Client: The target is UPF0225 protein ECA2332, from Gammaproteobacteria.

Target sequence: MSESCPCCSGLQYNACCQPYLTHAATAAEPAILMRSRYTAYVKHDVDYLIATWHPDLHPEKWRESLTESCQNSQWLGLTILATSPGKIPDEGYVEFAARYISEIDSQRTEVMRERSRFLRQHNRWYYIDGVHLQTGRNEPCPCGSGKKYKKCCGQ

Starting nanobody: QGQLVESGGGLVQPGGSLRLSCADAGSDSRIYSIGWYRQAPGKERELVARIAYGVIKEYADFVKGRFTISRDNAKSTLYLQMNSLKPEDTAMYYCAKFSDPSDDLDDAYWGQGTRVTVSA

Modelled complex:
Amino acid sequence: MSESCPCCSGLQYNACCQPYLTHAATAAEPAILMRSRYTAYVKHDVDYLIATWHPDLHPEKWRESLTESCQNSQWLGLTILATSPGKIPDEGYVEFAARYISEIDSQRTEVMRERSRFLRQHNRWYYIDGVHLQTGRNEPCPCGSGKKYKKCCGQ
Amino acid sequence: QGQLVESGGGLVQPGGSLRLSCADAGSDSRIYSIGWYRQAPGKERELVARIAYGVIKEYADFVKGRFTISRDNAKSTLYLQMNSLKPEDTAMYYCAKFSDPSDDLDDAYWGQGTRVTVSA
């Protein structure tokens, strides 16, 4: 029995993110790259995170911080909320919500909502940066529960 | 316009602890990084700790191991847990957020600061 992919695509890991983490395939779209990078955080694959960050940002300098972040974070699921093209064909955006156990209170879950920017260079998509997005207290929770944020991940 | 409001400073004995809070008053914001900076009397403002790219926690060498940065997204609040405080930690502590990696200190949104005094 193979495991469900941590990225919450509904596919099994070996048919979803594993080909990317093992470098058997290259992500053809930003959303695929985002799912694989999320799974890399869950699996503590710091090498994959560094390899898929745009090299002009010199991500190797963050190896220690990424290792600690992976070790200290407990991710609970990913929801892709939207994708959109950039101003040029080699630019794309993915908005997502990632659930995790609160750093402040281990009995609470929190959600990180980000609109991430990706660039394609030499036929490879790279993560660049992102903008944190706030969720209104009365908005639907981005985790997909159907509850208001204030009654779900915003407690 | 989002205002950052720091709190939690005060007078503490050497070896003591404080937790600083930075409330982000609800602006939709492009955030490359958000963090804590400090300025001791007669010195330049310097980085203490920050969260960049949502996940990268960076600490200045002088505070590594004693301070922990964290965030509560539900409350839009950034924290700095400061343990084992030393007299050298006496400073005004500021919360700042940067919207672009190329931003310098003048480009950040700054709070008003909260004073931390460590003395016997």

Consultant: Every structure and every effect on binding here comes from a computer model, and none is measured.

Client: What happens with Val55Thr and Ile56Ser in the binder's CDR2?

Consultant: Val55 rests against target Tyr41 and makes a backbone hydrogen bond to Ser69, while Ile56 sits among target Trp53, Trp62 and Leu66. Predicted affinity falls sharply, and the mutant cannot be placed reliably. Small hydroxyl side chains probably suit this hydrophobic surface poorly.

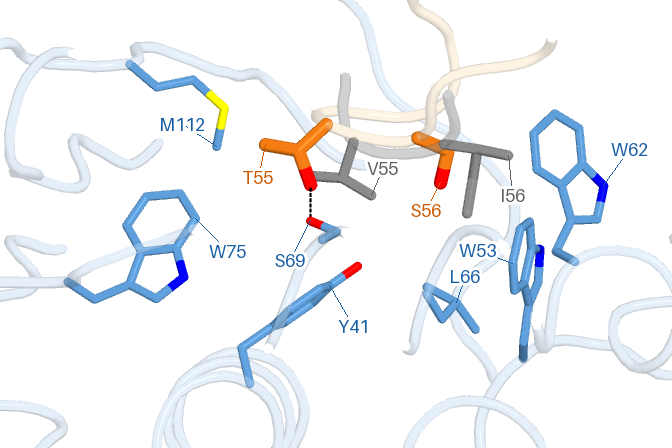
Val55Thr and Ile56Ser near target Tyr41, Trp53 and Trp62, with old side chains gray, new ones orange and target residues blue. In every panel, a dashed line is a polar contact in that particular model; the text follows the consensus of the predictions, so the two can differ.

Client: And Lys57His with Glu58Tyr?

Consultant: Lys57 forms a salt bridge with target Glu103 and a backbone hydrogen bond to Ser65; Glu58 hydrogen-bonds to target Trp62. Predicted binding is much weaker, with no dependable binding geometry. Mostly neutral histidine would struggle to keep the salt bridge, though either swap could be responsible.

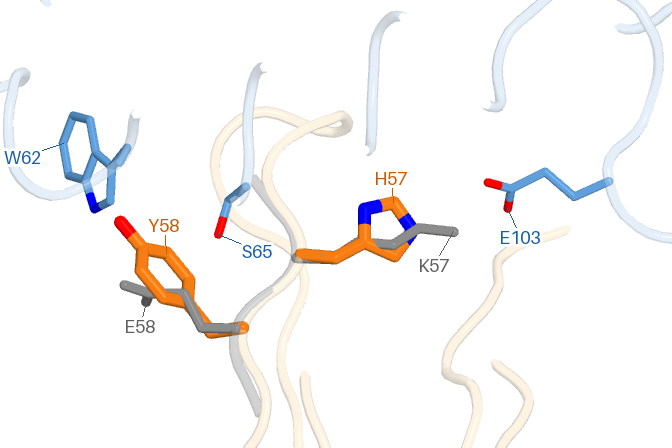
Lys57His and Glu58Tyr, laid onto the parent's pose, with target Trp62, Ser65 and Glu103.

Client: What about Ile56Ser with Lys57Arg?

Consultant: Ile56 touches the target's Trp53, Trp62 and Leu66, and Lys57 pairs with its Glu103. Predicted affinity drops steeply, and the pose is uncertain. Arginine preserves the charge, so losing isoleucine's hydrophobic bulk is the likelier cause.

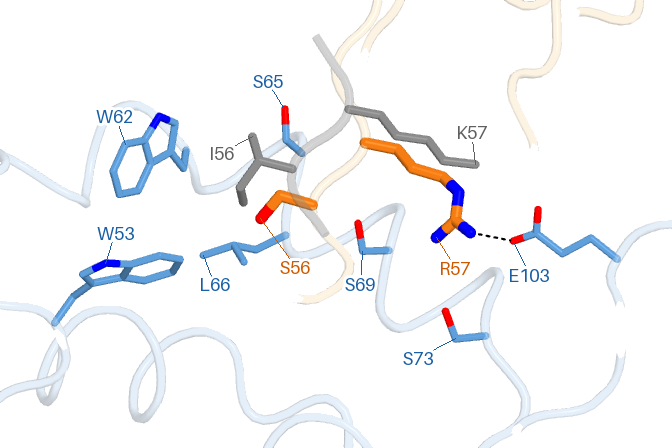
Ile56Ser and Lys57Arg beside target Trp53, Trp62, Leu66 and Glu103.

Client: How does Arg30Val with Lys57Asn fare?

Consultant: Arg30, in CDR1, lies against target Val131, and Lys57 supplies the bridge to target Glu103. This mutant is predicted to bind far more weakly, without a trustworthy pose. Removing two positive charges near acidic target residues may hurt, but their shares cannot be separated.

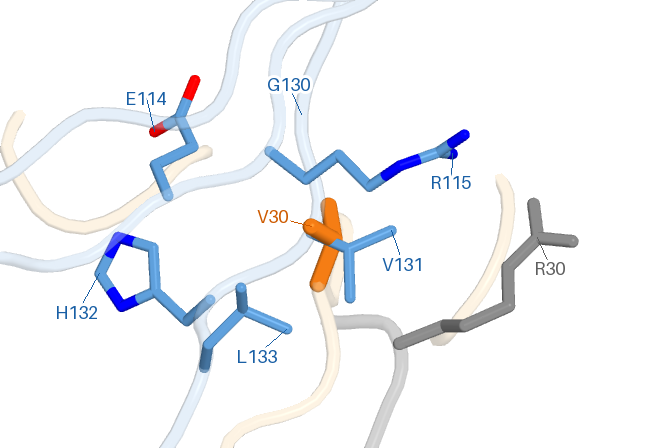
Arg30Val, laid onto the parent's pose, near target Glu114, Val131 and His132.

Client: And Ile31Val with Glu58Asp?

Consultant: Ile31, in CDR1, only grazes target Gly130, Val131 and His132, while Glu58 has its hydrogen bond to target Trp62. Predicted affinity falls. Each side chain loses a carbon and perhaps some reach, but the placement is too uncertain for contacts to explain the result.

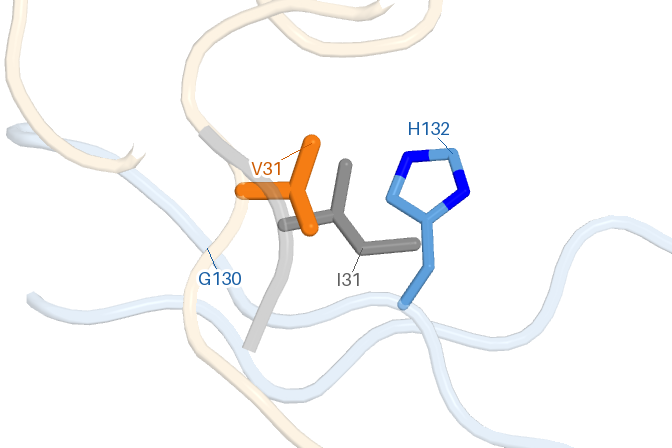
Ile31Val beside target Gly130 and His132.

Client: What does Ile56Trp do alone?

Consultant: It replaces the side chain nestled against target Trp53, Trp62 and Leu66. Predicted binding is far weaker, and no convincing pose emerges. Tryptophan is probably too large, suggesting that shape matters here alongside hydrophobicity.

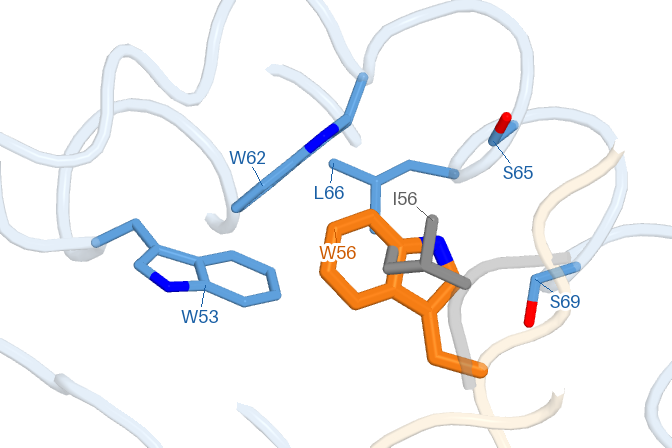
Ile56Trp among target Trp53, Trp62 and Leu66.

Client: How about Arg30Lys with Val55Ile?

Consultant: Arg30 touches target Val131, and Val55 meets target Tyr41 and Ser69. Predicted affinity rises, and this mutant becomes the parent sequence. Ile55 keeps valine's contacts and also reaches target Trp75 and Met112. Lys30 retains Val131 and forms a salt bridge with target Asp129, despite the target's positive Arg117 nearby. Elsewhere, binder Asp28 and Ala52 gain contacts, while Glu58 loses its hydrogen bond. Fuller hydrophobic packing and the new charge pair may both contribute.

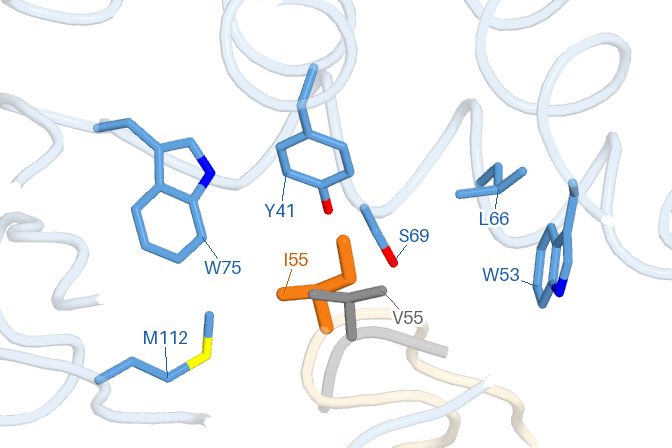
Val55Ile with target Tyr41, Ser69, Trp75 and Met112.

Client: From that parent, what about Tyr32Asn with Arg50Lys?

Consultant: Tyr32, in CDR1, leans on target Trp62; Arg50, in CDR2, sits near the like charge of target Lys61. Predicted binding is weaker. Asn32 merely brushes target Asp129 and Gly130, Lys50 finds no consistent partner, and binder Asp28 loses its contacts. Those combined losses may outweigh any relief from repulsion.

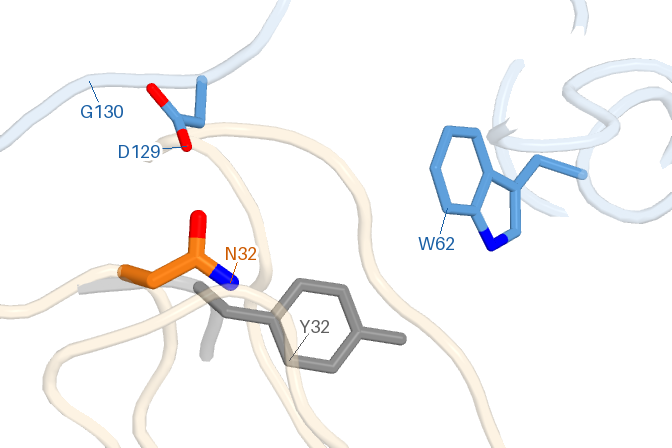
Tyr32Asn near target Trp62, Asp129 and Gly130.

Client: And Asp28Tyr with Tyr32Thr, both in CDR1?

Consultant: Asp28 touches target Leu133 and hydrogen-bonds to the Gln134 backbone, while Tyr32 contacts target Trp62. Predicted affinity is essentially unchanged, so the parent sequence stays. Tyr28 keeps only Leu133, and Thr32 just skims target Asp129. Either the lost contacts are dispensable or the swaps offset each other.

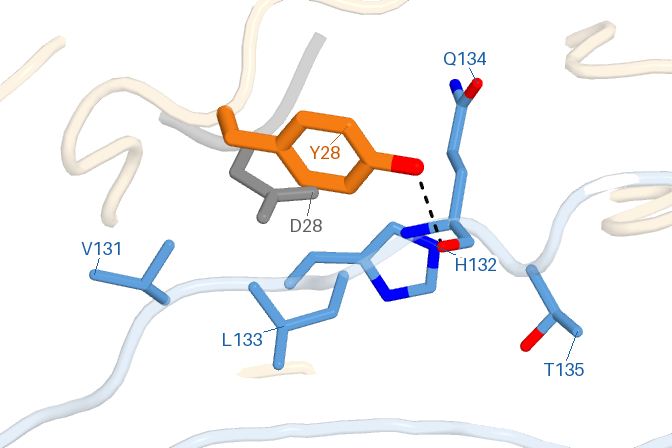
Asp28Tyr beside target Leu133 and Gln134.

Client: What comes of Asp28Gln with Lys30Leu?

Consultant: Asp28 holds target Leu133 and Gln134, and Lys30 engages target Asp129 and Val131. Here predicted affinity falls. Gln28 scarcely reaches Gln134, and Leu30 keeps Val131 but cannot form a salt bridge. Since Asp28 was replaceable in the previous mutant, the missing positive charge is a plausible cause.

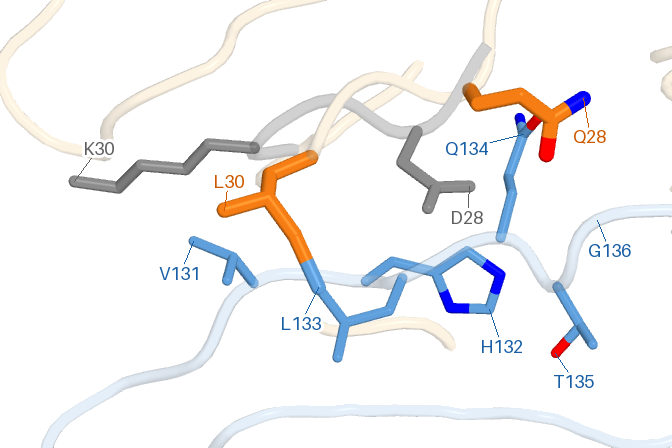
Asp28Gln and Lys30Leu near target Val131, Leu133 and Gln134, with the parent laid onto the new pose.

Client: And Tyr32Phe with Ala52Ile?

Consultant: Both old residues touch target Trp62, from CDR1 and CDR2 respectively. Predicted binding is stronger, and both swaps enter the parent sequence. Phe32 and Ile52 still meet Trp62, binder Glu58 slips away from it, and binder Tyr53 gains a hydrogen bond to the backbone of target Ile128. The more hydrophobic pair probably covers the tryptophan better, though neither swap is tested alone.

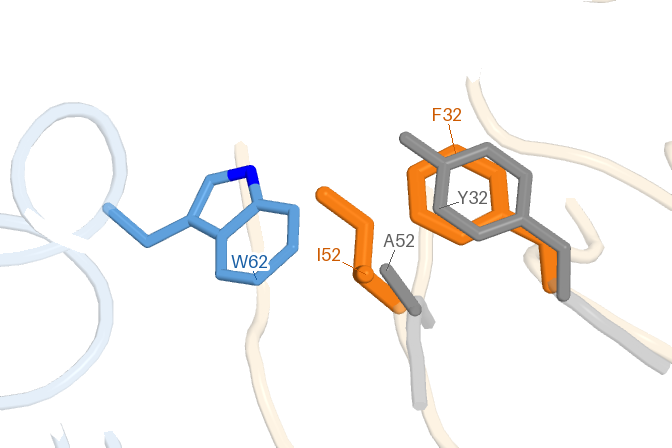
Tyr32Phe and Ala52Ile around target Trp62.

Client: What does Tyr53Phe do in CDR2?

Consultant: Besides that hydrogen bond, binder Tyr53 lies against the target's Trp53, Trp62, Tyr127 and Asp129. Predicted affinity rises, making this the parent sequence. Phe53 keeps the aromatic neighbours, gives up Asp129 and the hydrogen bond, and adds target Leu57. Binder Ile31 now settles against target His132, although binder Asp100 approaches the like charge of Asp129. The site appears to favor a plain ring, perhaps because burying the hydroxyl costs more than its bond repays.

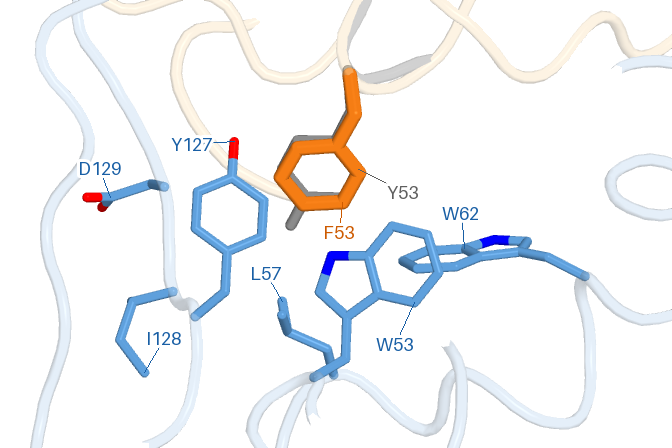
Tyr53Phe among target Trp53, Leu57, Trp62, Tyr127 and Ile128.

Client: How does Ile31Asn with Ile52Tyr compare?

Consultant: Ile31 rests on target His132, and Ile52 on target Trp62. The mutant has weaker predicted binding. Asn31 makes only glancing contact with target Gly130 and His132, while Tyr52 still meets Trp62. Lost packing at position 31 may be the cause, though tyrosine could also fit less well.

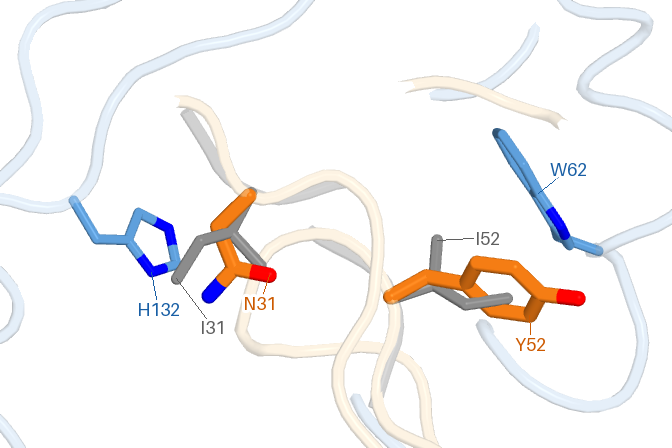
Ile31Asn and Ile52Tyr with target Trp62 and His132.

Client: And Phe53Gly with Glu58Asp?

Consultant: Phe53 sits among target Trp53, Leu57, Trp62 and Tyr127, whereas Glu58 now hardly reaches target Trp62 and Ser65. Predicted affinity plunges. Gly53 only grazes target Met112, Glu114 and Gly130, and although Asp58 meets Trp62, binder Asp28 and Ser29 lose their hydrogen bonds. Removing the ring probably leaves a hydrophobic pocket empty.

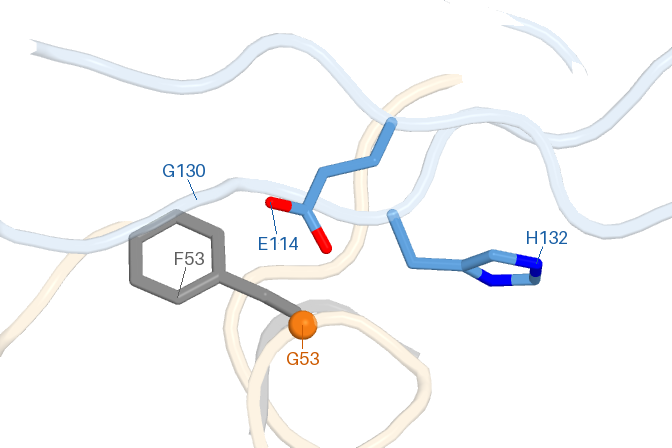
Phe53Gly near target Glu114, Gly130 and His132, with the parent laid onto the new pose.

Client: What about Phe32Leu with Phe53Asn?

Consultant: Both rings touch target Trp62, and Phe53 also contacts the rest of that pocket. Predicted binding is much weaker. Leu32 has no lasting contact, and Asn53 only brushes target Trp53 and Trp62. An earlier mutant tolerates losing the ring at position 32, so the polar amide at 53 is the stronger suspect.

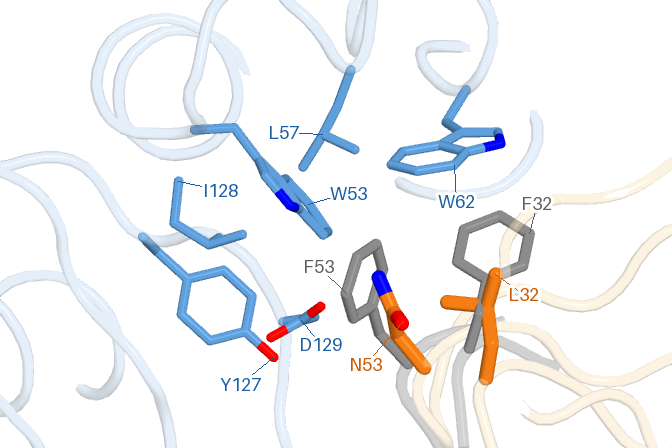
Phe32Leu and Phe53Asn beside target Trp53, Leu57, Trp62 and Tyr127.

Client: And Lys30Arg with Phe53Ser?

Consultant: Lys30 pairs with target Asp129, and Phe53 occupies the aromatic pocket. There is a large fall in predicted affinity. Arg30 keeps the salt bridge, but Ser53 makes only faint contacts, and binder Asp28 and Ser29 lose their hold. That again points to the missing ring.

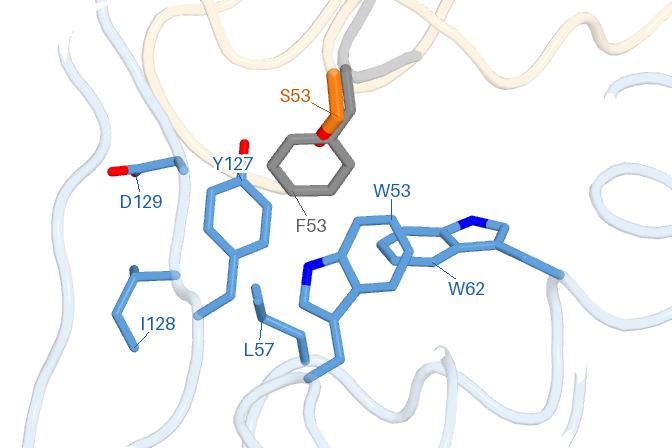
Phe53Ser among target Trp53, Leu57, Trp62 and Tyr127.

Client: What happens with Asp28Lys and Ser29Asn?

Consultant: Asp28 contacts target Leu133 and Gln134, and Ser29 shares a backbone-to-backbone hydrogen bond with target His132. Predicted binding weakens. Both new residues merely skim target Val131, and binder Ile31 leaves His132. Because even a backbone bond disappears, the loop has probably shifted.

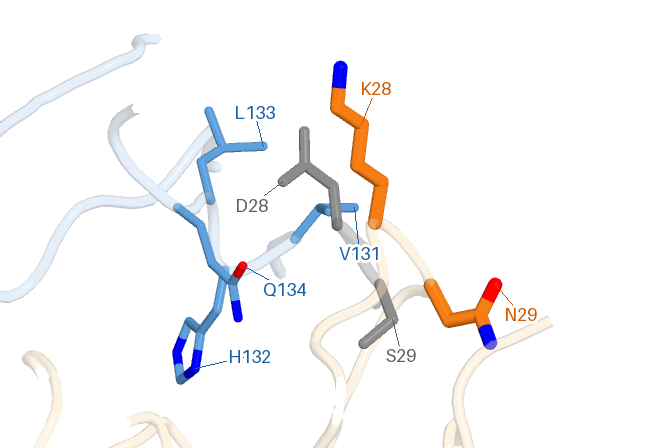
Asp28Lys and Ser29Asn along target Val131, His132, Leu133 and Gln134.

Client: Which design is best overall?

Consultant: The one carrying Arg30Lys, Tyr32Phe, Ala52Ile, Tyr53Phe and Val55Ile. Its predicted binding is far stronger than the starting nanobody's, and its interface is modelled with confidence.

Its sequence: QGQLVESGGGLVQPGGSLRLSCADAGSDSKIFSIGWYRQAPGKERELVARIIFGIIKEYADFVKGRFTISRDNAKSTLYLQMNSLKPEDTAMYYCAKFSDPSDDLDDAYWGQGTRVTVSA

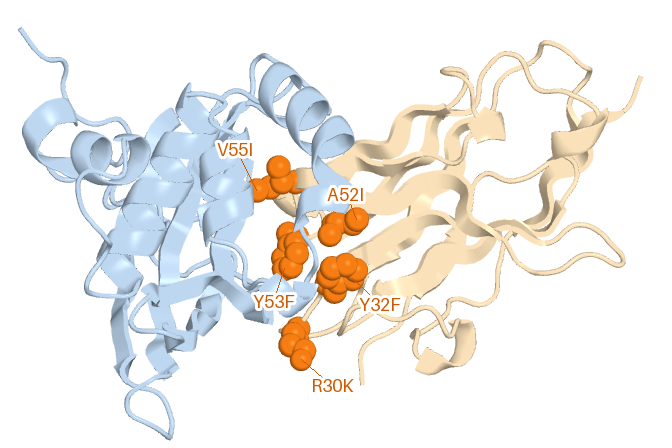
The whole final complex, with the target pale blue, the binder pale orange and side chains that differ from the start as orange spheres.

Client: So what does this target want from a binder?

Consultant: Numbering sequentially along the nanobody, the predictions favor a hydrophobic CDR2. Phe53 sits among target Trp53, Leu57, Trp62 and Tyr127; Ile55 reaches target Tyr41, Trp75 and Met112; and medium-sized Ile56 fits against target Trp53, Trp62 and Leu66. Binder Ile52 and Phe32 add nonpolar cover for Trp62.

Around that core, they favor positive side chains at binder positions 30 and 57, facing target Asp129 and Glu103, and a CDR1 that stays against target His132 through Gln134. Framework residues, including Ser70 through Ala74, also make contacts, but no mutant tests them.

The predictions argue against small or polar replacements for Phe53, Ile55 and Ile56, tryptophan at 56, and neutral residues at 30 or 57. Most of this evidence comes from paired swaps, so the clearest single-residue preferences are phenylalanine over tyrosine at 53 and isoleucine over tryptophan at 56.